# Nanobody design against a Kazal-like domain-containing protein

Target, a Kazal-like domain-containing protein: MSRAPVAEGGMCGGIAGFQCGEGLSCVMPAGACKTVADASGICRKRPQACTMDYRPVCGCDGKTYGNACSAAGQGVSVAHEGECKAS

Starting nanobody, numbered sequentially along the chain: QVQLQESGGGSVQAGGSLRLSCVASGSISSILIRDWYRQAPGKQRELVAGIDRGGVTNYGDFVKGRFTISRDNAKNTVYLQMDSLKPEDTAVYYCAAVVEKSRILTLLYWGHGTQVTVSS

Predicted complex (target, then binder):
């Protein structure tokens, strides 16, 4: 049987595959996708709106987002601050 | 900010036990998850165990019930009880903490690591 969905603020991810409840995303710590296998994260509501501040982050999906809020709105965890590496 | 200090590492024969400790200091109220990771030479750092504020635990597959994470909130300390140790468990063990910086951003803080060596 699947485990019950994890509420906001609860631990998610890892090998056990804890899944967040409806409307929540599993937010991994910044950099975890680049440094460790099977990191744990925290279930958080996705932001509905973001400011237009340009403080770019590189998402774990390899895309540059204008700020951390924008990445979170798409359910994407942060790989590092700054734009993704350009070739 | 958060500082983490491990202790309890060392050498033991296969089948033996060790207990690791990790004390946290600094902005400890921002800690959401306390974790143990390990890294053997030539391998990627991997999750061993984690515990959240509610006491929910998560373990790596290789643990297979041999290790137990626990905590003592009064001492700001988490423990890793390691039983039935195998040579394959030889690694540097790192304490880590998932720390809230905002509702949408968390950071992973690391201790300095403690060596565990299991000889056959």
């Amino acid at each position: 049987m699947s485990r019950a969905p994890v509420a906001e603020g609860g631990m998610c991810g890892g090998i056990a595959g804890f899944q967040c409840g409806e409307g929540l995303s599993c937010v991994m710590p910044a950099g975890a996708c680049k440094t460790v296998a099977d990191a744990s994260g925290i279930c958080r509501k996705r932001p509905q709106a973001c400011t237009m501040d340009y403080r770019p982050v590189c998402g774990c999906d390899g895309k540059t987002y204008g700020n951390a809020c924008s990445a979170a709105g798409q359910g994407v965890s942060v790989a590092h601050e700054g734009e993704c590496k350009a070739s | 900010q958060v500082q983490l200090q491990e202790s309890g590492g060392g050498s033991v024969q296969a089948g033996g036990s060790l207990r690791l400790s990790c004390v946290a200091s600094g902005s400890i109220s921002s800690i959401l998850i306390r974790d143990w990771y390990r890294q053997a030479p030539g391998k990627q750092r991997e999750l061993v165990a984690g515990i959240d504020r509610g006491g929910v635990t998560n373990y790596g597959d290789f643990v297979k019930g041999r290790f137990t994470i626990s905590r003592d909130n009064a001492k700001n300390t988490v423990y890793l009880q390691m039983d039935s140790l195998k040579p394959e468990d030889t690694a540097v063990y790192y304490c880590a903490a998932v720390v809230e910086k905002s509702r949408i951003l968390t950071l992973l803080y690391w201790g300095h690591g403690t060596q565990v060596t299991v000889s056959s």

All structures and outcomes here are computed predictions, and none rests on a binding measurement.

## 1. Thr57Ile and Glu100Phe

With Thr57Ile and Glu100Phe, the modelled interface deteriorates relative to the parent, meaning the best design so far, here the starting nanobody. Thr57 in CDR2 only grazes target Met11 and Phe18, while Glu100 in CDR3 forms a salt bridge with target Arg44 that phenylalanine cannot make. The variant has no reliable placement, so the cause remains open.

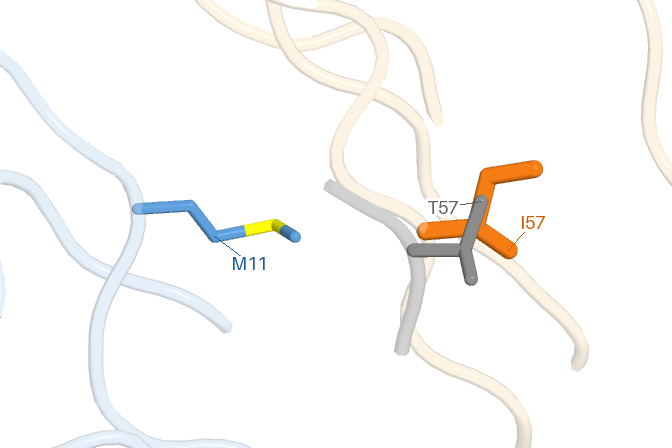
Thr57Ile beside target Met11, with the old side chain gray, the new one orange and target residues blue. In every panel, a dashed line is a polar contact in that particular model; the text counts only contacts that most of the models share.

## 2. Ile104Phe

Ile104Phe improves the modelled interface and is carried forward. At this CDR3 position, isoleucine rests against target Pro47, Ala68, Cys69 and Ala72. Phenylalanine keeps these contacts and reaches target Arg44, probably because its broad ring covers the largely nonpolar patch more fully. Binder Lys101 also gains a salt bridge with target Glu81, which binder Leu105 now touches.

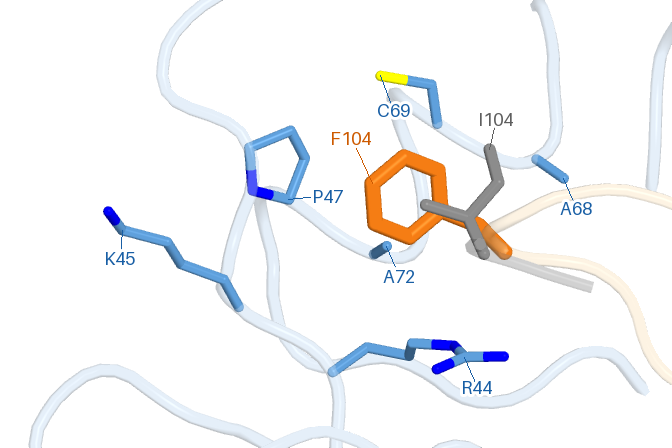
Ile104Phe with target Arg44, Lys45, Pro47, Ala68, Cys69 and Ala72.

## 3. Phe104Val and Thr106Gly

The modelled interface deteriorates sharply under Phe104Val and Thr106Gly, and no dependable pose emerges. Valine offers much less surface to the target's Pro47 patch. Thr106 makes a backbone hydrogen bond with target Ala30; glycine could keep it, but may leave CDR3 too flexible.

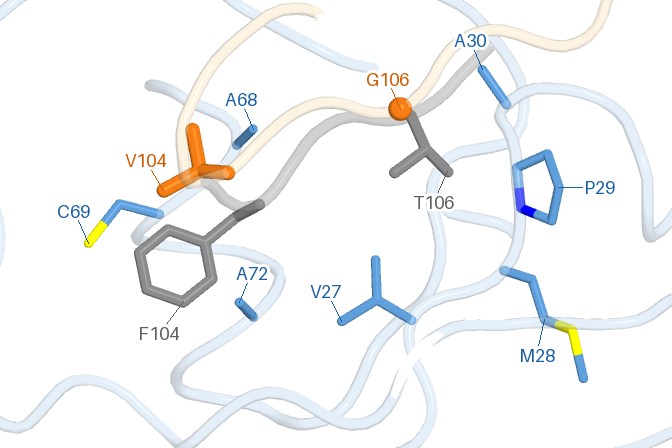
Phe104Val and Thr106Gly overlaid on the parent's pose, with target Val27 to Ala30, Ala68, Cys69 and Ala72.

## 4. Leu32Tyr and Phe104Arg

Combining Leu32Tyr with Phe104Arg makes the modelled interface deteriorate severely. Leu32 in CDR1 lies against target Ile42, where tyrosine may be too large. Arginine at 104 would bring positive charge to a nonpolar patch bordered by target Arg44. Without a trustworthy pose, both explanations are conjecture.

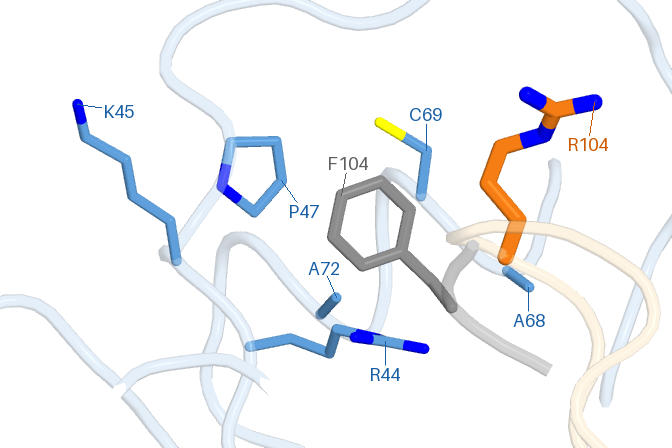
Phe104Arg superimposed on the parent's pose, with target Arg44, Lys45, Pro47, Ala68, Cys69 and Ala72.

## 5. Asn58Gln

Asn58Gln leaves the modelled interface about level, and the parent stays. The longer CDR2 amide keeps asparagine's contacts with target Met11 and Phe18, touches Gly14, and hydrogen-bonds to Ser40 and the backbone of Ile15 and Ala16. Binder Leu47 gains target Ile15. However, framework Gln44 loses target Val36 and Ala37, and framework Arg45 loses Val36, which may offset the gains.

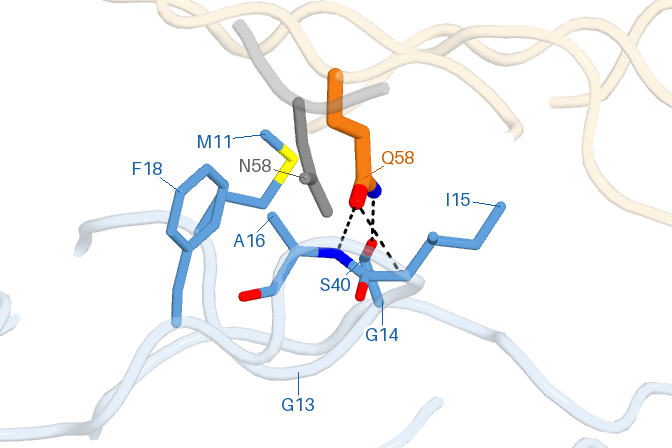
Asn58Gln with target Met11, Gly13 to Ala16, Phe18 and Ser40.

## 6. Ile33Tyr, Asp52Gln, Glu100Leu and Phe104Trp

Together, Ile33Tyr, Asp52Gln, Glu100Leu and Phe104Trp cause the modelled interface to deteriorate greatly. In the parent, Ile33 sits against target Met11, Ser40 and Ile42, and Asp52 hydrogen-bonds to the Met11 backbone. The variant enlarges both, removes the charge that pairs with target Arg44, and widens the ring at 104. Its placement is too uncertain to separate these effects.

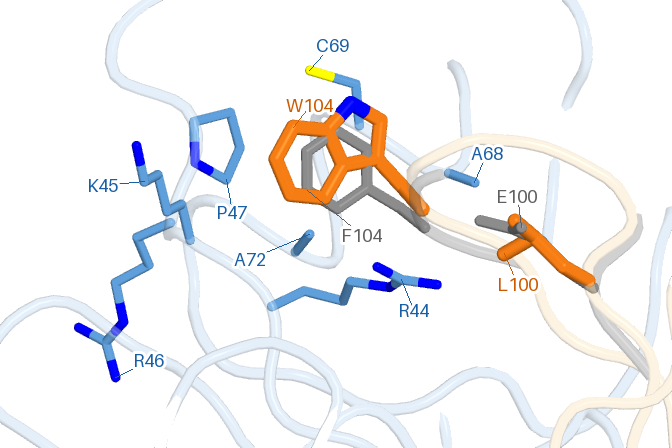
Phe104Trp and Glu100Leu with target Arg44 to Pro47, Ala68, Cys69 and Ala72.

## 7. Ile33Val, Thr57Val, Asn58Arg and Leu108Asn

The modelled interface deteriorates with Ile33Val, Thr57Val, Asn58Arg and Leu108Asn. The shorter Val33 keeps only target Met11, polar Asn108 gives up leucine's contact with target Pro29, and Val57 remains peripheral. Arg58 adds hydrogen bonds to target Ser40 and the Ala39 backbone, but these apparently do not compensate. Also lost are binder Asp61's contact with target Ile15, Lys101's salt bridge, and Arg103's backbone hydrogen bond to target Arg44.

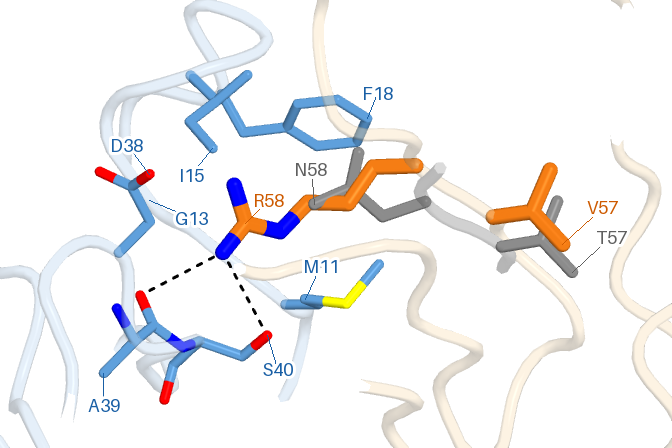
Asn58Arg and Thr57Val with target Met11, Gly13, Ile15, Phe18 and Asp38 to Ser40.

## 8. Ile33Tyr, Phe104Leu, Thr106Asp and Leu108Phe

When Ile33Tyr, Phe104Leu, Thr106Asp and Leu108Phe are combined, the modelled interface deteriorates steeply and the nanobody cannot be placed with confidence. Rings at 33 and 108 might crowd target Ile42 and Pro29, leucine covers less of the Pro47 patch, and aspartate puts a charge near target Ala30. No substitution can be singled out.

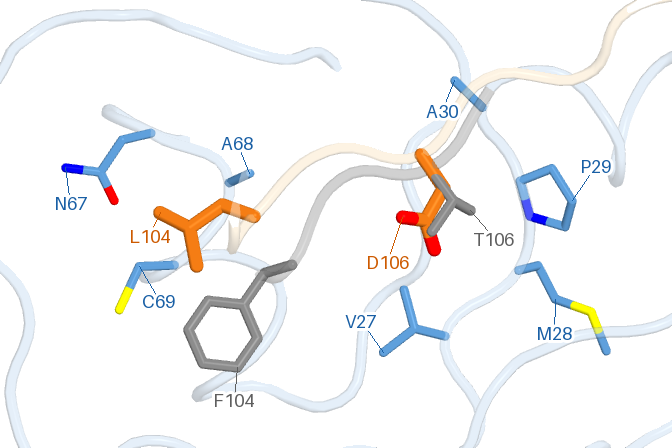
Phe104Leu and Thr106Asp laid over the parent's pose, with target Val27 to Ala30 and Asn67 to Cys69.

## 9. Asp35Tyr, Gly50Arg, Arg103Thr and Leu107Ile

Asp35Tyr, Gly50Arg, Arg103Thr and Leu107Ile make the modelled interface deteriorate heavily, leaving no credible pose. Asp35 in CDR1 and Gly50 in CDR2 only brush target Ser40 and Met11 respectively, but light contact need not mean room for a large side chain. In CDR3, the substitutions shorten Arg103, which has a backbone hydrogen bond to target Arg44, and reshape the marginal Leu107.

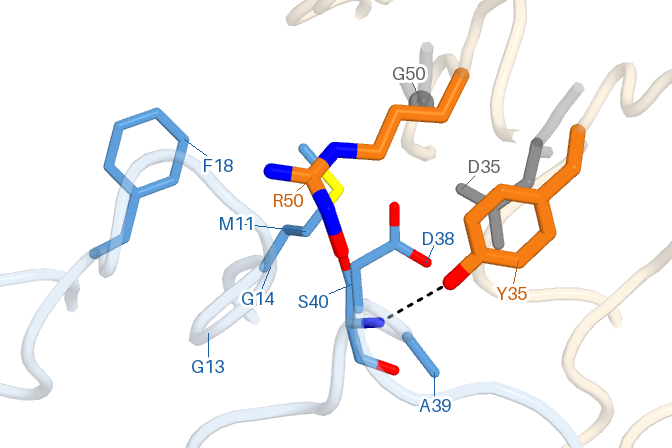
Gly50Arg and Asp35Tyr with target Met11, Gly13, Gly14, Phe18 and Asp38 to Ser40.

## 10. Thr106Ile

After Thr106Ile the modelled interface is essentially unchanged, so threonine stays. Isoleucine preserves the backbone bond to target Ala30 and adds nonpolar contact with Val27, Met28, Pro29 and Ile42, while binder Arg103 settles against target Arg44. Losses elsewhere may cancel this: binder Ile33, Arg45 and Leu108 no longer lie against target Ser40, Val36 and Pro29, respectively.

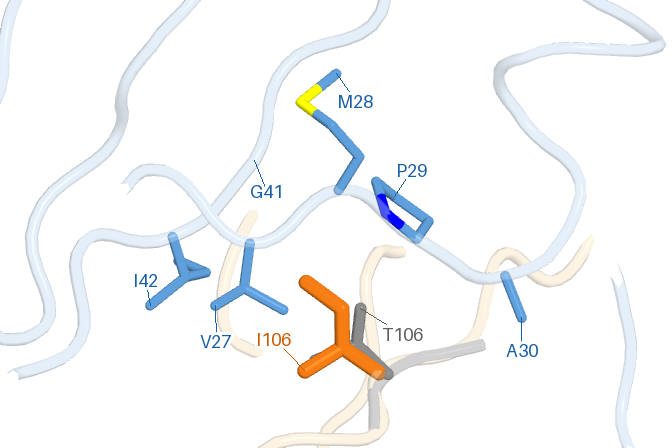
Thr106Ile with target Val27 to Ala30, Gly41 and Ile42.

## 11. Leu107Met

The modelled interface holds steady with Leu107Met, which is not kept. Leucine skims target Pro29, Ala30 and Glu81, whereas flexible methionine makes firmer contact with Ala30. So small a target side chain probably offers little surface to bury.

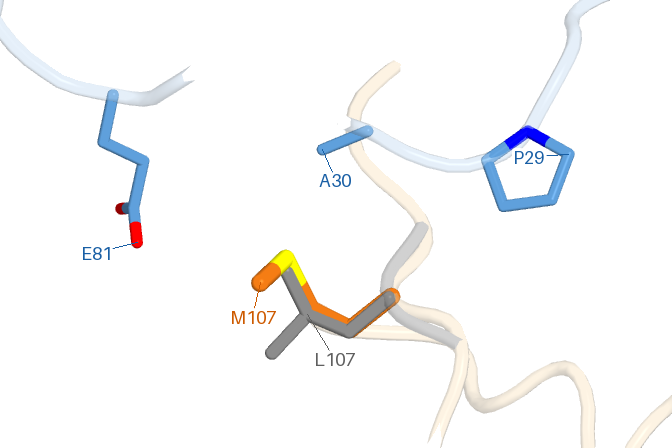
Leu107Met with target Pro29, Ala30 and Glu81.

## 12. Asp35Arg and Asn58Tyr

Pairing Asp35Arg with Asn58Tyr makes the modelled interface deteriorate markedly. Arginine reverses a charge and adds length near target Ser40, while tyrosine sets a rigid ring where asparagine meets target Met11 and Phe18. Either could cause crowding, but the pose is too doubtful to tell.

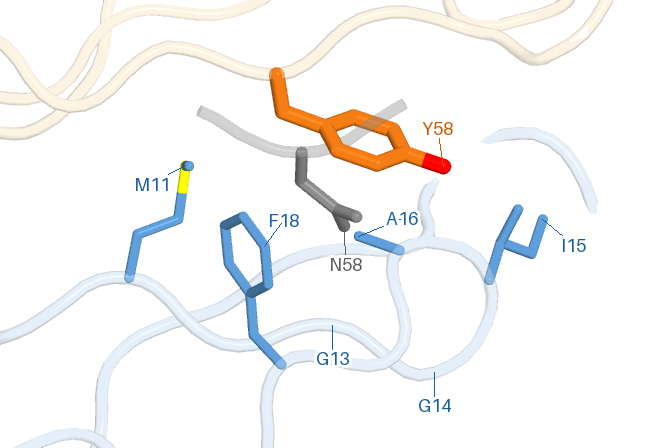
Asn58Tyr with target Met11, Gly13 to Ala16 and Phe18.

## 13. Gly50Thr

Gly50Thr alone is enough for the modelled interface to deteriorate sharply. Glycine lies just within reach of target Met11, and with threonine there is no convincing pose. The likely inference is that Met11 needs the space glycine leaves, though the binder may also need glycine's backbone freedom.

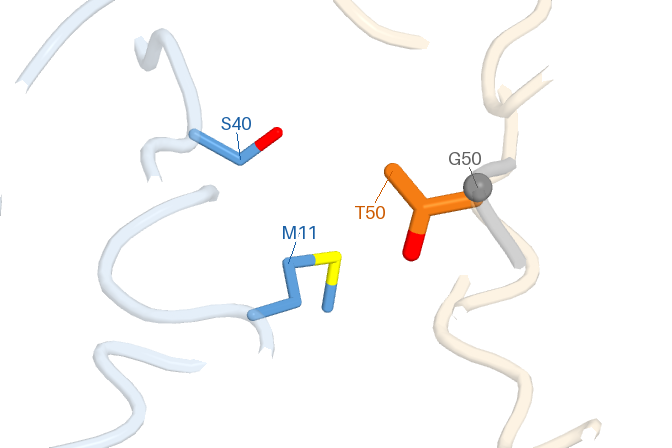
Gly50Thr with target Met11 and Ser40.

## 14. Asn58Gln and Arg103Tyr

The modelled interface improves with Asn58Gln and Arg103Tyr, and both enter the parent. Gln58 repeats the hydrogen bonds of step 5, with the same framework losses. Tyr103 keeps the backbone bond to target Arg44, lies against Arg44 and Glu8, and hydrogen-bonds to Glu8 and the Lys45 backbone. Because Asn58Gln alone makes little difference, the gain probably comes from tyrosine, alone or in concert with glutamine. A neutral ring plausibly suits the neighbourhood of target Arg44 better than another positive charge.

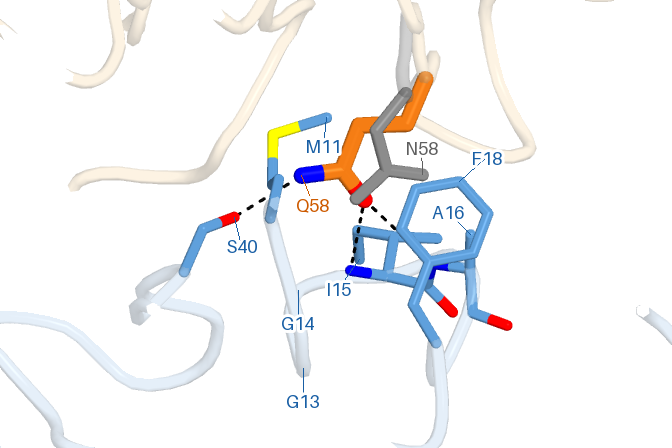
Asn58Gln with target Met11, Gly13 to Ala16, Phe18 and Ser40.

## 15. Asp52Ala, Phe104Arg, Thr106Tyr and Leu107Met

With Asp52Ala, Phe104Arg, Thr106Tyr and Leu107Met, the modelled interface deteriorates severely. Ala52 still touches target Met11 but cannot hydrogen-bond to its backbone. Arg104 keeps target Pro47 and bonds to the Lys45 backbone, yet abandons the helical Ala68, Cys69 and Ala72. Binder Tyr103 loses target Glu8 and its backbone bond to Arg44. These losses appear to outweigh new contacts from Tyr106 to target Val27, Pro29, Ile42 and Arg44, and from Met107 to target Ala30 and Glu81.

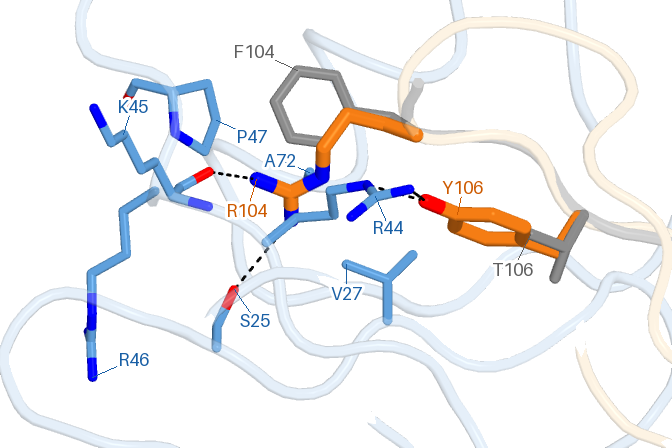
Phe104Arg and Thr106Tyr with target Ser25, Val27, Arg44 to Pro47 and Ala72.

## 16. Gly50Tyr, Leu105Ser, Thr106Leu and Leu108Asp

Gly50Tyr, Leu105Ser, Thr106Leu and Leu108Asp together see the modelled interface deteriorate greatly. Tyr50 reaches target Met11 and Phe18, but binder Asp52 loses its hold on Met11. The small Ser105 gives up leucine's close contact with target Val78 and Glu81. Leu106 gains much the same nonpolar contacts as isoleucine in step 10, and Asp108 stays against target Pro29. Given step 13, position 50 is a strong suspect.

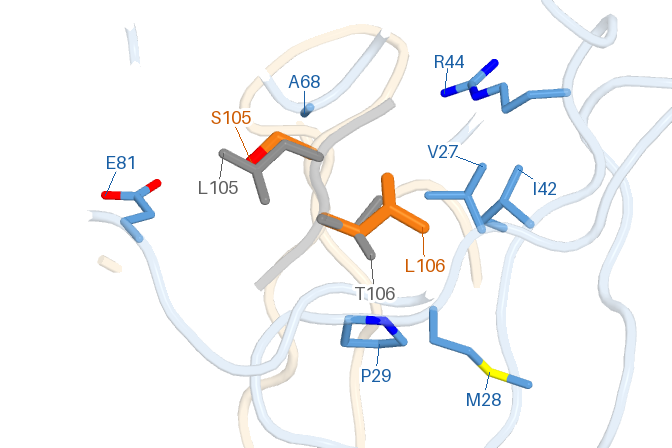
Thr106Leu and Leu105Ser with target Val27 to Pro29, Ile42, Arg44, Ala68 and Glu81.

## 17. Tyr59Gly, Glu100Pro, Leu105Ile and Thr106Ile

Under Tyr59Gly, Glu100Pro, Leu105Ile and Thr106Ile the modelled interface improves, giving a new parent. Position 59 in CDR2 remains on the fringe of target Ile15. Pro100 forfeits the salt bridge to target Arg44 but may stiffen CDR3. Ile105 trades target Val78 for Ala68 while keeping Glu81, and Ile106 adds target Pro29 to its backbone bond with Ala30. Framework Gln44 and Arg45 recover their lost contacts, although binder Ile33 loses target Ser40. The credit belongs to the set as a whole.

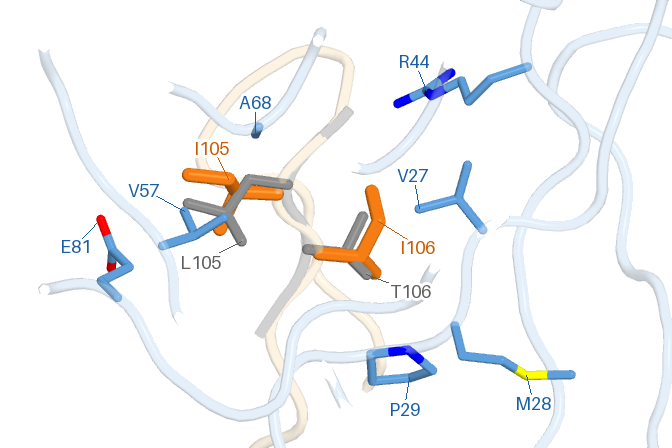
Thr106Ile and Leu105Ile with target Val27 to Pro29, Arg44, Val57, Ala68 and Glu81.

## 18. Gly50Tyr

On its own, Gly50Tyr makes the modelled interface deteriorate steeply. The ring again meets target Met11 and Phe18, while binder Asp52 loses Met11 and binder Val56 loses Phe18. New contacts from binder Asp35 to target Ser40 and binder Gln44 to target Thr35 do not rescue it. Tyrosine seems to displace its CDR2 neighbours from the target.

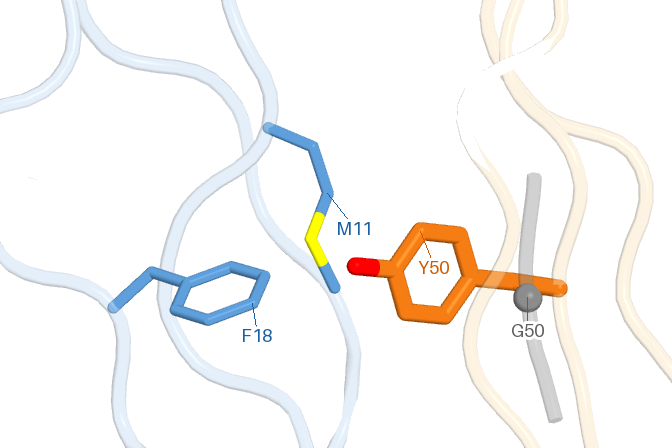
Gly50Tyr with target Met11 and Phe18.

## What this target wants from a binder

The best design is the product of step 17, carrying Asn58Gln, Tyr59Gly, Glu100Pro, Arg103Tyr, Ile104Phe, Leu105Ile and Thr106Ile. Its modelled interface is confidently predicted and greatly improves on the start.

Final sequence: QVQLQESGGGSVQAGGSLRLSCVASGSISSILIRDWYRQAPGKQRELVAGIDRGGVTQGGDFVKGRFTISRDNAKNTVYLQMDSLKPEDTAVYYCAAVVPKSYFIILLYWGHGTQVTVSS

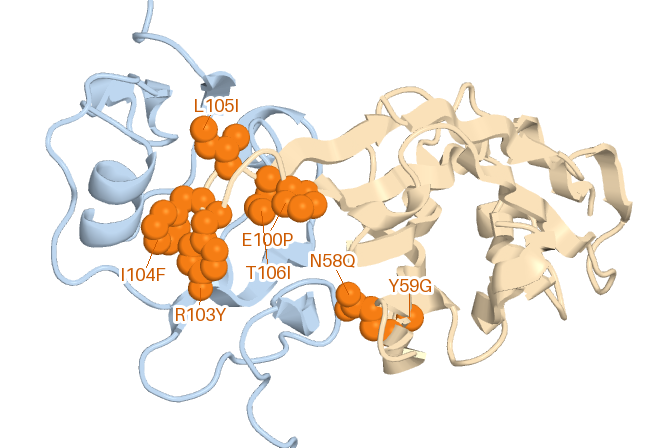
The final complex, with the target pale blue, the binder pale orange and side chains that differ from the start as orange spheres.

In CDR3, the predictions favor phenylalanine at 104 over the target's Pro47, Ala68, Cys69 and Ala72, the only gain isolated to one substitution. They also favor tyrosine at 103 by target Glu8 and Arg44. Aliphatic residues at 105, 106 and 108, the backbone bond to target Ala30 and binder Lys101's salt bridge with target Glu81 complete this loop's contribution. The salt bridge from position 100 appears dispensable.

Around target Met11, Phe18 and Ile42, the predictions favor keeping binder Leu32, Ile33, Gly50 and the hydrogen-bonding Asp52, with an amide at 58. Framework Tyr37, Gln44, Arg45, Leu47 and Trp110 hold the target's Val36 to Asp38 stretch.

The clearest thing to avoid is a side chain at 50, where every replacement tried fares badly. Replacing Phe104 or enlarging 33 or 35 also looks unfavorable, though that evidence comes only from combined substitutions. Added contacts bring little predicted benefit when existing ones are lost in exchange.